# A helical minibinder against bacterial ferritin

The site on this bacterial ferritin posed a problem of mixed chemistry. Methionine, phenylalanine and valine side chains lay among acidic and basic ones, so a binder had to cover greasy surface while accommodating the charges beside it.

Target sequence: MPSERFVDALNDQIAREFAAAQQYTAIGAWYESQTLPRLAEFFNEQAEEERGHARKMIQYLLDTGAPVRIGAVPAPRCDFADHVEPIRTGLEQERQNTVEISKLFEIARETRDHASEVFMHWFITEQVEEERVMGDLLQVAERVRDFPMMLEEFLAREGDKLRDE

Starting binder: SSLLSDDDQNELIKEFLDIALKAIRRDDPDAIDEFYDELKDLMKKYFPDDPDERKKQYDRFKDFFEFLLPLFRRLRRRRRRRRRRRRRNR

Predicted starting complex, target first:
Amino acid sequence: MPSERFVDALNDQIAREFAAAQQYTAIGAWYESQTLPRLAEFFNEQAEEERGHARKMIQYLLDTGAPVRIGAVPAPRCDFADHVEPIRTGLEQERQNTVEISKLFEIARETRDHASEVFMHWFITEQVEEERVMGDLLQVAERVRDFPMMLEEFLAREGDKLRDE
Amino acid sequence: SSLLSDDDQNELIKEFLDIALKAIRRDDPDAIDEFYDELKDLMKKYFPDDPDERKKQYDRFKDFFEFLLPLFRRLRRRRRRRRRRRRRNR
Repeated sequence: MPSERFVDALNDQIAREFAAAQQYTAIGAWYESQTLPRLAEFFNEQAEEERGHARKMIQYLLDTGAPVRIGAVPAPRCDFADHVEPIRTGLEQERQNTVEISKLFEIARETRDHASEVFMHWFITEQVEEERVMGDLLQVAERVRDFPMMLEEFLAREGDKLRDE
Repeated sequence: SSLLSDDDQNELIKEFLDIALKAIRRDDPDAIDEFYDELKDLMKKYFPDDPDERKKQYDRFKDFFEFLLPLFRRLRRRRRRRRRRRRRNR
């Protein structure tokens, strides 16, 4: 059974995962309003991934017999100055989420909860990828800032079914 | 000015991504050398009468390629990793 500390922190994290999904949804809608549909698609997919993270945490609480609490989700940022700012917002969000995931891992370790430690490894690995992808995307977006269609066309071609897998 | 029309700029971007992604997908020294040669030809096509602008744009698009390559590799690895995880979780 996870500790009360871990259960409370994981329930708070579930709300943060849903908040991340809301923020990526708002970014997707904003890119669509700017006629940047490939960037919109990228962030709509990211929103669904964050909902998946929340569901995975909910299921872990259910599997361990711990209570689930679905908390309030704050309104996301919906207004951006240019097409690069939503990516920067996403990177900042991923960096903060990494901090919170690390706190959960520390609670599991401090309470000698080996099952919860193993459970949190999945999210630690996920955050390494999320920060790196969002950071790389930001660097490219900044480099091609004057050519937003470069990034759009690139994402379209990367996302097409290709022979390399 | 030496700025291209919107239509010419969009076509240049598409042709650039054609040669860049060809090189990125092969990812060997010959493919990279072929890309640099093809980029030179592309710059001649769009900037035929201005050697200084041609050089400036060549260097600019070469820089784009060098940032696009690692992003492409990372996005492809992420897609493969996510597909594997979803199959295992199903």

The 90-residue binder met the site with helices 1 and 3, the latter ending in a run of arginines. Every structure here was a prediction, and effects on binding were computed from those models rather than measured. Each mutant was built on, and compared with, the best design so far, called the template. Residues numbered above 90 belong to the target; the rest are the binder's unless stated.

## Helix 3 and the binder's outer surface

Mutant 1 combined Q57M, F72M and R78H in helix 3. Gln57 had no steady contact, and Phe72 lay against Phe154 and Glu158. Arg78 touched the target's Phe42, Gln46, Glu129 and Val133 and formed a salt bridge with Glu130. Predicted affinity rose, and this mutant became the template. In a shifted pose, Met57 reached Phe147, Met72 kept the old partners, and His78 hydrogen-bonded to Glu129 beside Arg132. Extra nonpolar cover on Phe147 may have helped, though no change was tested alone.

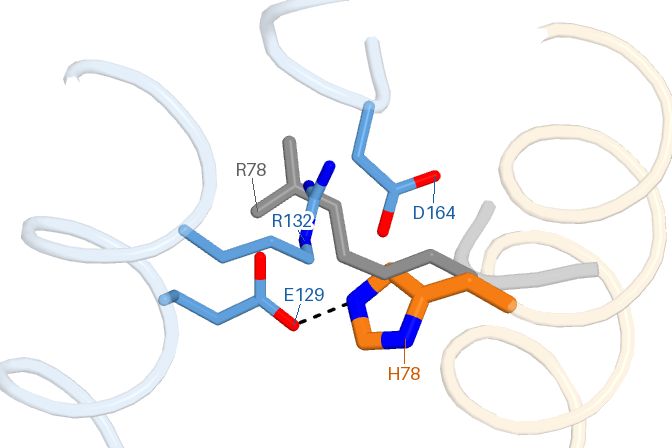
R78H near target Glu129, Arg132 and Asp164, with the old binder overlaid on the new pose, the old side chain gray, the new one orange and target residues blue. The close-ups each come from a single predicted structure, whose polar contacts are dashed; the text goes by what most predictions agree on, which may be fewer bonds.

Mutant 2 carried D33N in helix 2 and N89R and R90N at the C-terminus, all at positions without steady target contact. The calculation showed little difference, and the template stayed. The new residues also made no lasting contact. Arg82 lost its salt bridge to Glu129 at no evident cost.

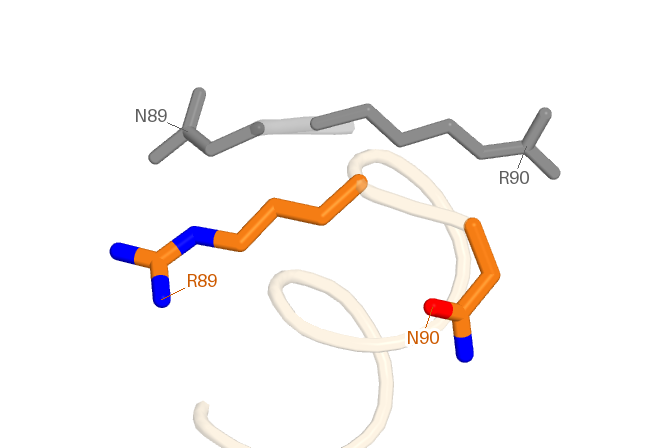
N89R and R90N, old binder overlaid on the new pose, with no target residue close enough to draw.

## Helix 1 and the rim of the site

Mutant 3 brought K14W and R25H to helix 1 and D63W to helix 3. Lys14 had touched Glu153 and made a backbone hydrogen bond with Arg157, Arg25 paired with Glu158 near Lys161, and Asp63 grazed Arg143. The result was a large predicted loss. The binder docked differently, with Trp14 on Phe147, Met149 and Met150, Trp63 on Arg143, and His25 hydrogen-bonded to Glu158. The bulky rings may have drawn it away from a better fit.

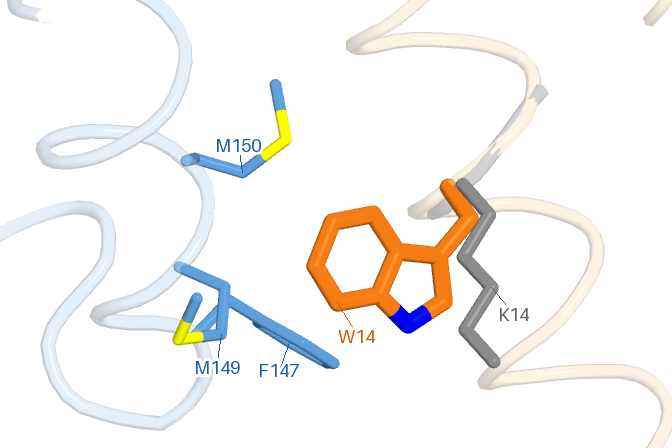
K14W with target Phe147, Met149 and Met150, the old binder overlaid on the new pose.

In mutant 4, Q9E altered a residue that only brushed Phe147, while D33N and R81N altered two that lay clear of the target. Predicted affinity held level, leaving the template in place. Glu9 brushed the same ring and neither asparagine found a partner, suggesting that these positions contributed little.

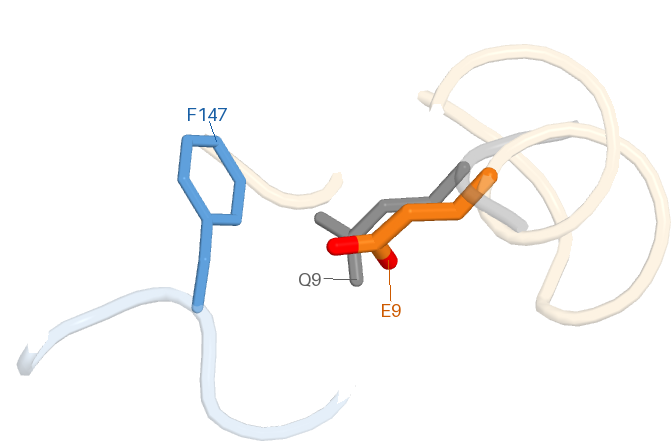
Q9E beside target Phe147.

Mutant 5 joined N10W, H78I and R82H. Asn10 had been at the edge of Met149, His78 touched Arg132 and hydrogen-bonded to Glu129, and Arg82 formed salt bridges with Glu126, Glu129 and Asp164. The calculation had no clear preference, so the template was kept. Trp10 rested on Met149, Ile78 on Arg132, and His82 hydrogen-bonded to Asp164. Either the tail's salt bridges were worth little, as is common for exposed pairs, or the new packing offset their loss.

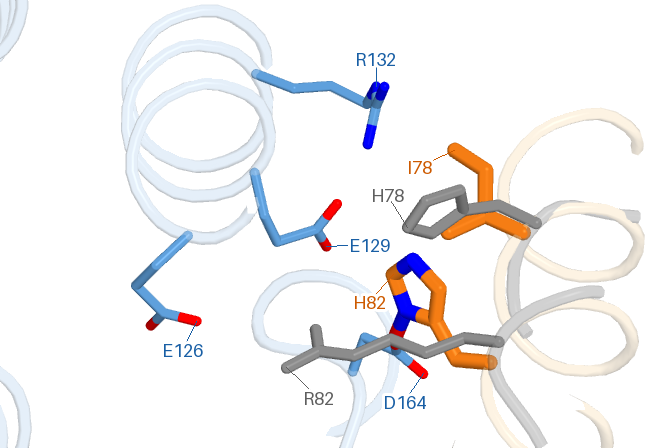
R82H and H78I among target Glu126, Glu129, Arg132 and Asp164.

## The central face of helices 1 and 3

Mutant 6 comprised L21Y, F61Y and F67L. Leu21 had lain along Arg157 and Glu158, Phe61 on Met150, and Phe67 across Gln139, Val140 and Arg143. Predicted affinity fell sharply. The pose shifted: Tyr21 moved to Glu158 and Lys161, Tyr61 stayed on Met150, and Leu67 no longer reached Gln139. The salt bridges from Arg25 to Glu158 and Arg60 to Asp146 also broke, so altered side-chain shapes probably disturbed the fit at both ends of this face.

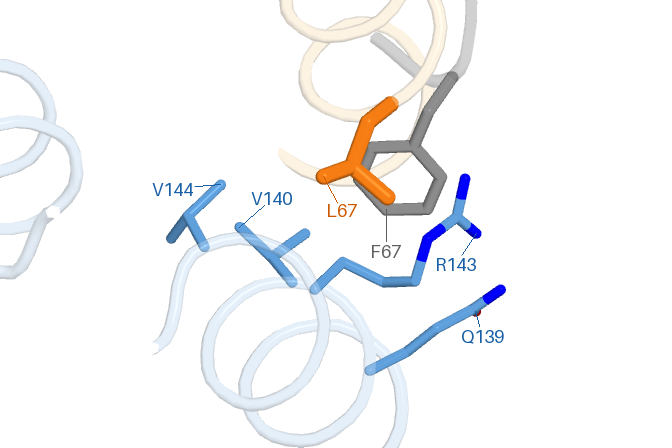
F67L facing target Gln139, Val140, Arg143 and Val144.

L17H, F64L and L75V made up mutant 7. Leu17 had contacted Met150, Glu153 and Arg157; Phe64 covered Val140, Arg143, Val144 and Met150; and Leu75 met Leu162. The calculation strongly disfavored the set. In a different pose, His17 retained only Met150, Leu64 scarcely reached Arg143, and Val75 made only glancing contacts elsewhere. Smaller or more polar side chains likely left the hydrophobic patch poorly covered.

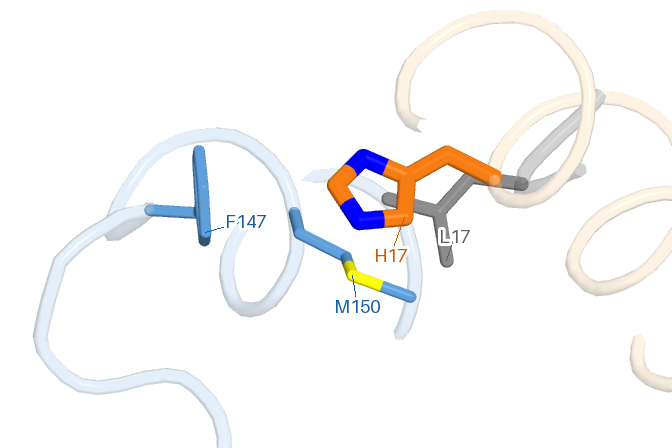
L17H near target Phe147 and Met150, the old binder overlaid on the new pose.

Mutant 8 introduced K14E, L17A and R74E. Lys14 and Leu17 had both engaged Glu153 and Arg157, Leu17 also touched Met150, and Arg74 paired with Asp136. A large predicted loss followed. No reliable docking emerged, so new contacts could not be read. Plausibly, alanine left a gap over Met150 while the glutamates were repelled by Glu153 and Asp136.

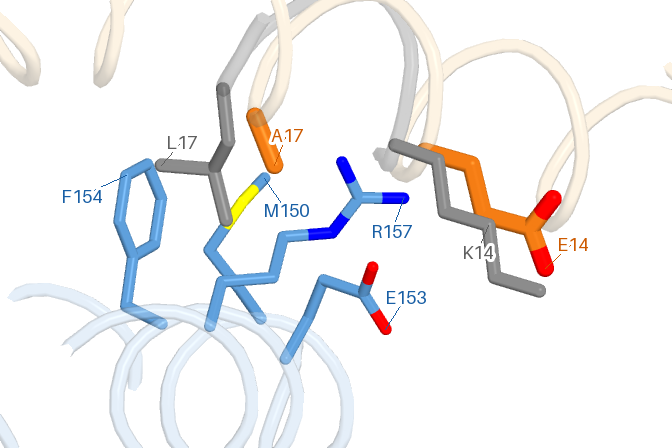
L17A and K14E with target Met150, Glu153, Phe154 and Arg157.

Mutant 9 contained M72R, R84G and R87G. Met72 had rested on Phe154 and Glu158, whereas neither tail arginine held a steady contact. Predicted affinity fell. Arg72 gained a salt bridge to Glu158 but left Phe154 and approached the like charge of Lys161, and Arg25 lost its own bridge to Glu158. Gly84 grazed Trp122, and Gly87 had no partner. Nonpolar packing seemed to have been traded for a contested ion pair, although the glycines could also have loosened the helix.

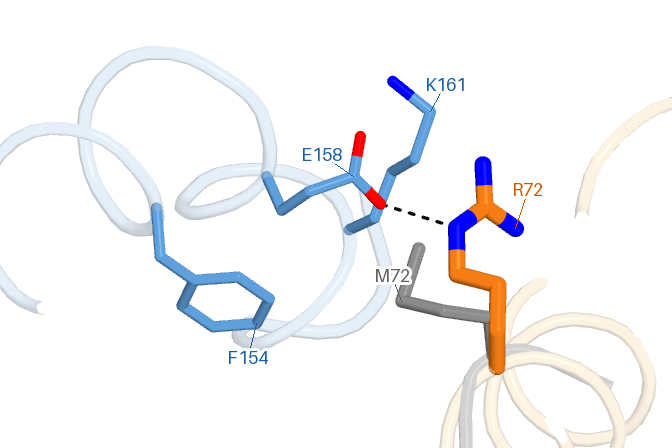
M72R with target Phe154, Glu158 and Lys161.

In mutant 10 the changes were F16L, F67P and R79E. Phe16 had touched Met150, Phe67 spanned Gln139, Val140 and Arg143, and Arg79 lay against Asp164. This combination was heavily disfavored by the calculation. The binder took another pose, in which Leu16 lost the target, Pro67 kept only Arg143, and Glu79 met the target's Phe42. Proline, which cannot donate a backbone hydrogen bond, may have distorted helix 3 on top of the lost aromatic packing.

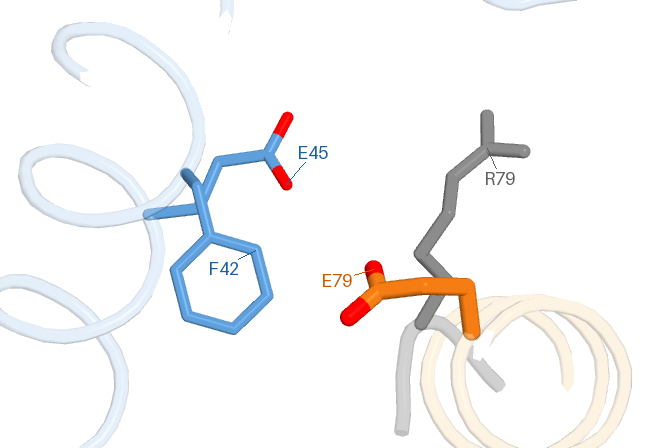
R79E near target Phe42 and Glu45, the old binder overlaid on the new pose.

## The charged flanks

Mutant 11 grouped R25F, R60E and L71A. Arg25 had paired with Glu158, Arg60 paired with Asp146 while lying on Phe147, and Leu71 touched Asp136. Predicted affinity dropped steeply. With the binder repositioned, Phe25 lay on Lys161 and made a backbone hydrogen bond with it, Glu60 just reached Arg143, and Ala71 remained by Asp136. Removing salt bridges from both flanks probably cost the binder its alignment.

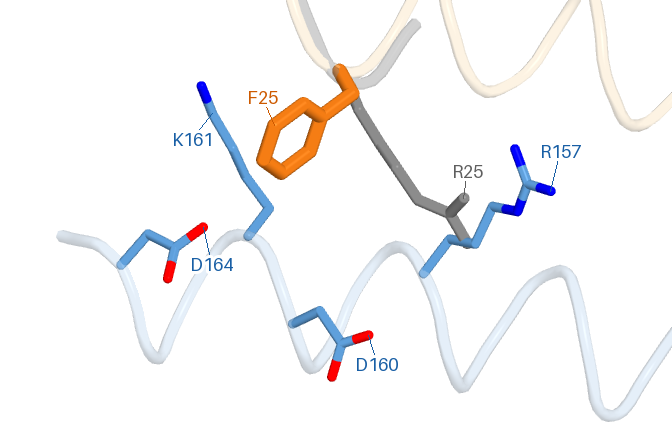
R25F with target Arg157, Asp160, Lys161 and Asp164, the old binder overlaid on the new pose.

Mutant 12 placed Q9L, L21K and R25Y along helix 1. Gln9 had skimmed Phe147, Leu21 lay on Arg157 and Glu158, and Arg25 bridged to Glu158. The predicted loss was large. Leu9 made no steady contact, Tyr25 hydrogen-bonded to Lys161, and Lys21 took over the bridge to Glu158, close to the like charge of Lys161. His78 also lost its hydrogen bond to Glu129. The replacement ion pair apparently could not make up for the leucine's packing and the arginine's bridge.

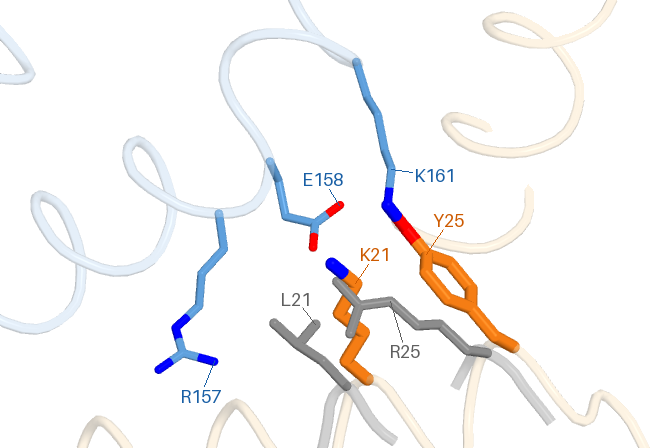
L21K and R25Y facing target Arg157, Glu158 and Lys161.

## Helix 2 and other exposed positions

Mutant 13 carried D30E in helix 2 with P70D and N89R in helix 3, where none of the original residues held a steady target contact. The calculation favored it, and it became the new template. The replacements also stayed off the target, though Met72 gained contact with Lys161 and Arg82 packed less against Glu129. The contacts did not explain the gain. Removing a proline may have steadied helix 3, and N89R had already appeared in a neutral mutant, but no change was isolated.

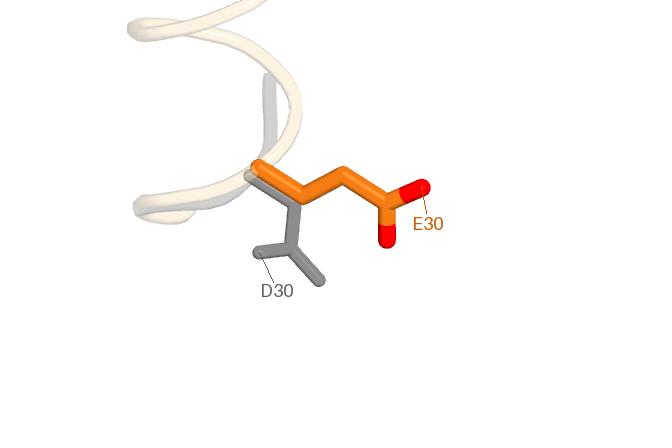
D30E, with no target residue near enough to draw.

Mutant 14 added D7E and R26E in helix 1 and R90N at the terminus, again at positions without lasting contact. Predicted affinity was essentially unchanged, and the template stood. The new side chains found no partners, which probably explained why even a charge reversal was tolerated.

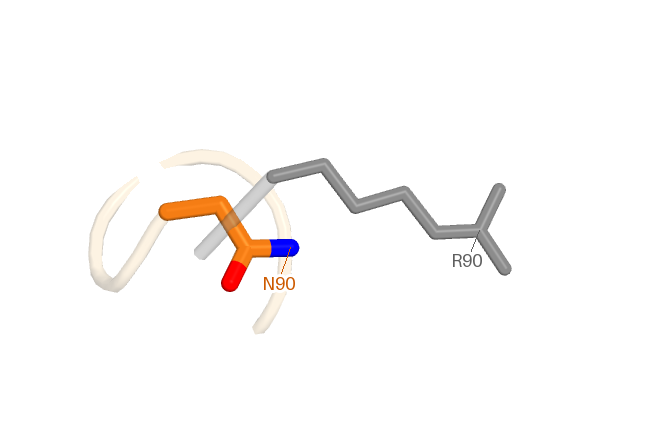
R90N, with no target residue within drawing range.

D33N, R80N and R90N, in mutant 15, replaced charged residues that had no steady hold on the target. There was no clear predicted gain or loss, and the template was retained. None of the asparagines engaged the target, suggesting that these charges were dispensable.

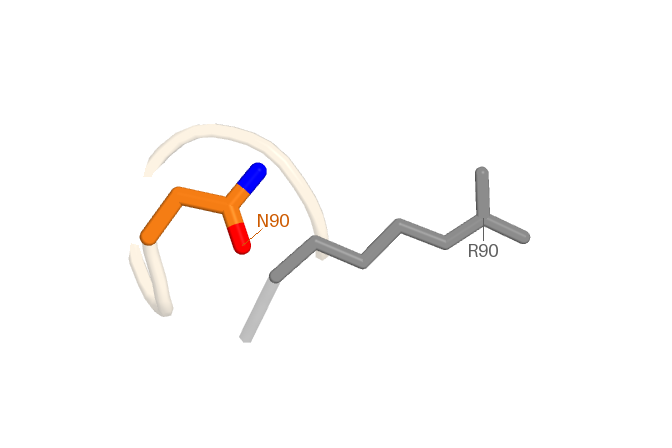
R90N, old binder overlaid on the new pose, with no target residue nearby to draw.

## Around the target's Phe147 and Met150

Mutant 16 combined Q9W, I13L and F67W. Gln9 had grazed Phe147, Ile13 contacted Met149, Met150 and Glu153, and Phe67 covered Gln139, Val140 and Arg143. Predicted affinity fell a long way. Trp9 lay on Phe147, Leu13 moved to Phe147 and Met150, and Trp67 kept the old partners. However, Arg60 lost Asp146, Phe61 lost Met150 and Phe64 lost Val140. The added bulk may have pried neighboring residues off the target.

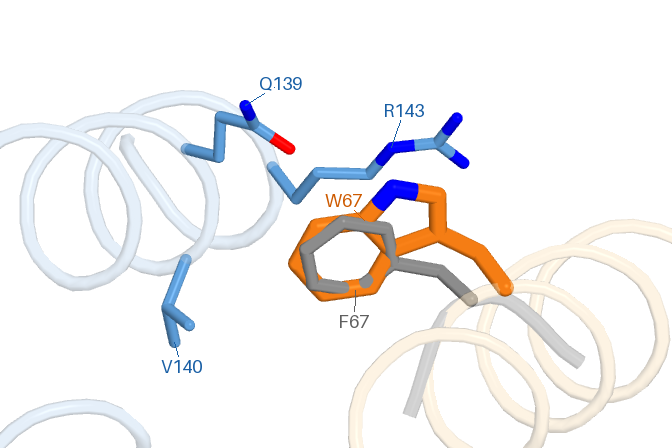
F67W against target Gln139, Val140 and Arg143.

## What this target wants

The best design was mutant 13, carrying D30E, Q57M, P70D, F72M, R78H and N89R. It was favored over the start, and its predicted interface was confident.

Final binder: SSLLSDDDQNELIKEFLDIALKAIRRDDPEAIDEFYDELKDLMKKYFPDDPDERKKMYDRFKDFFEFLLDLMRRLRRHRRRRRRRRRRRR

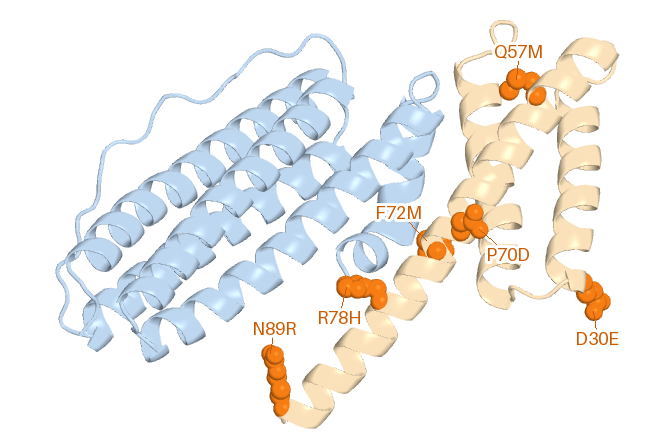
The final complex, target pale blue and binder pale orange, with side chains that differ from the start shown as orange spheres.

Because changes came in groups, lessons about single positions remained inferences. The predictions favored a closely fitted nonpolar face: Ile13, Phe16, Leu17 and Phe61 around Met150, Phe64 and Phe67 over Val140 and Arg143, Met57 on Phe147, Leu68 and Met72 on Phe154, and Leu21 along Arg157 and Glu158. Around it they favored complementary charges, with Arg25 at Glu158, Arg60 at Asp146, Arg74 at Asp136 and Asp18 at Arg157, though the last went untested. Helix 2 and much of the arginine tail tolerated substitution.

The calculation disfavored mutants that shrank, enlarged or charged the central side chains, removed the flanking arginines, or put proline into the binding face of helix 3. A new contact was seldom a predicted gain when it displaced existing ones.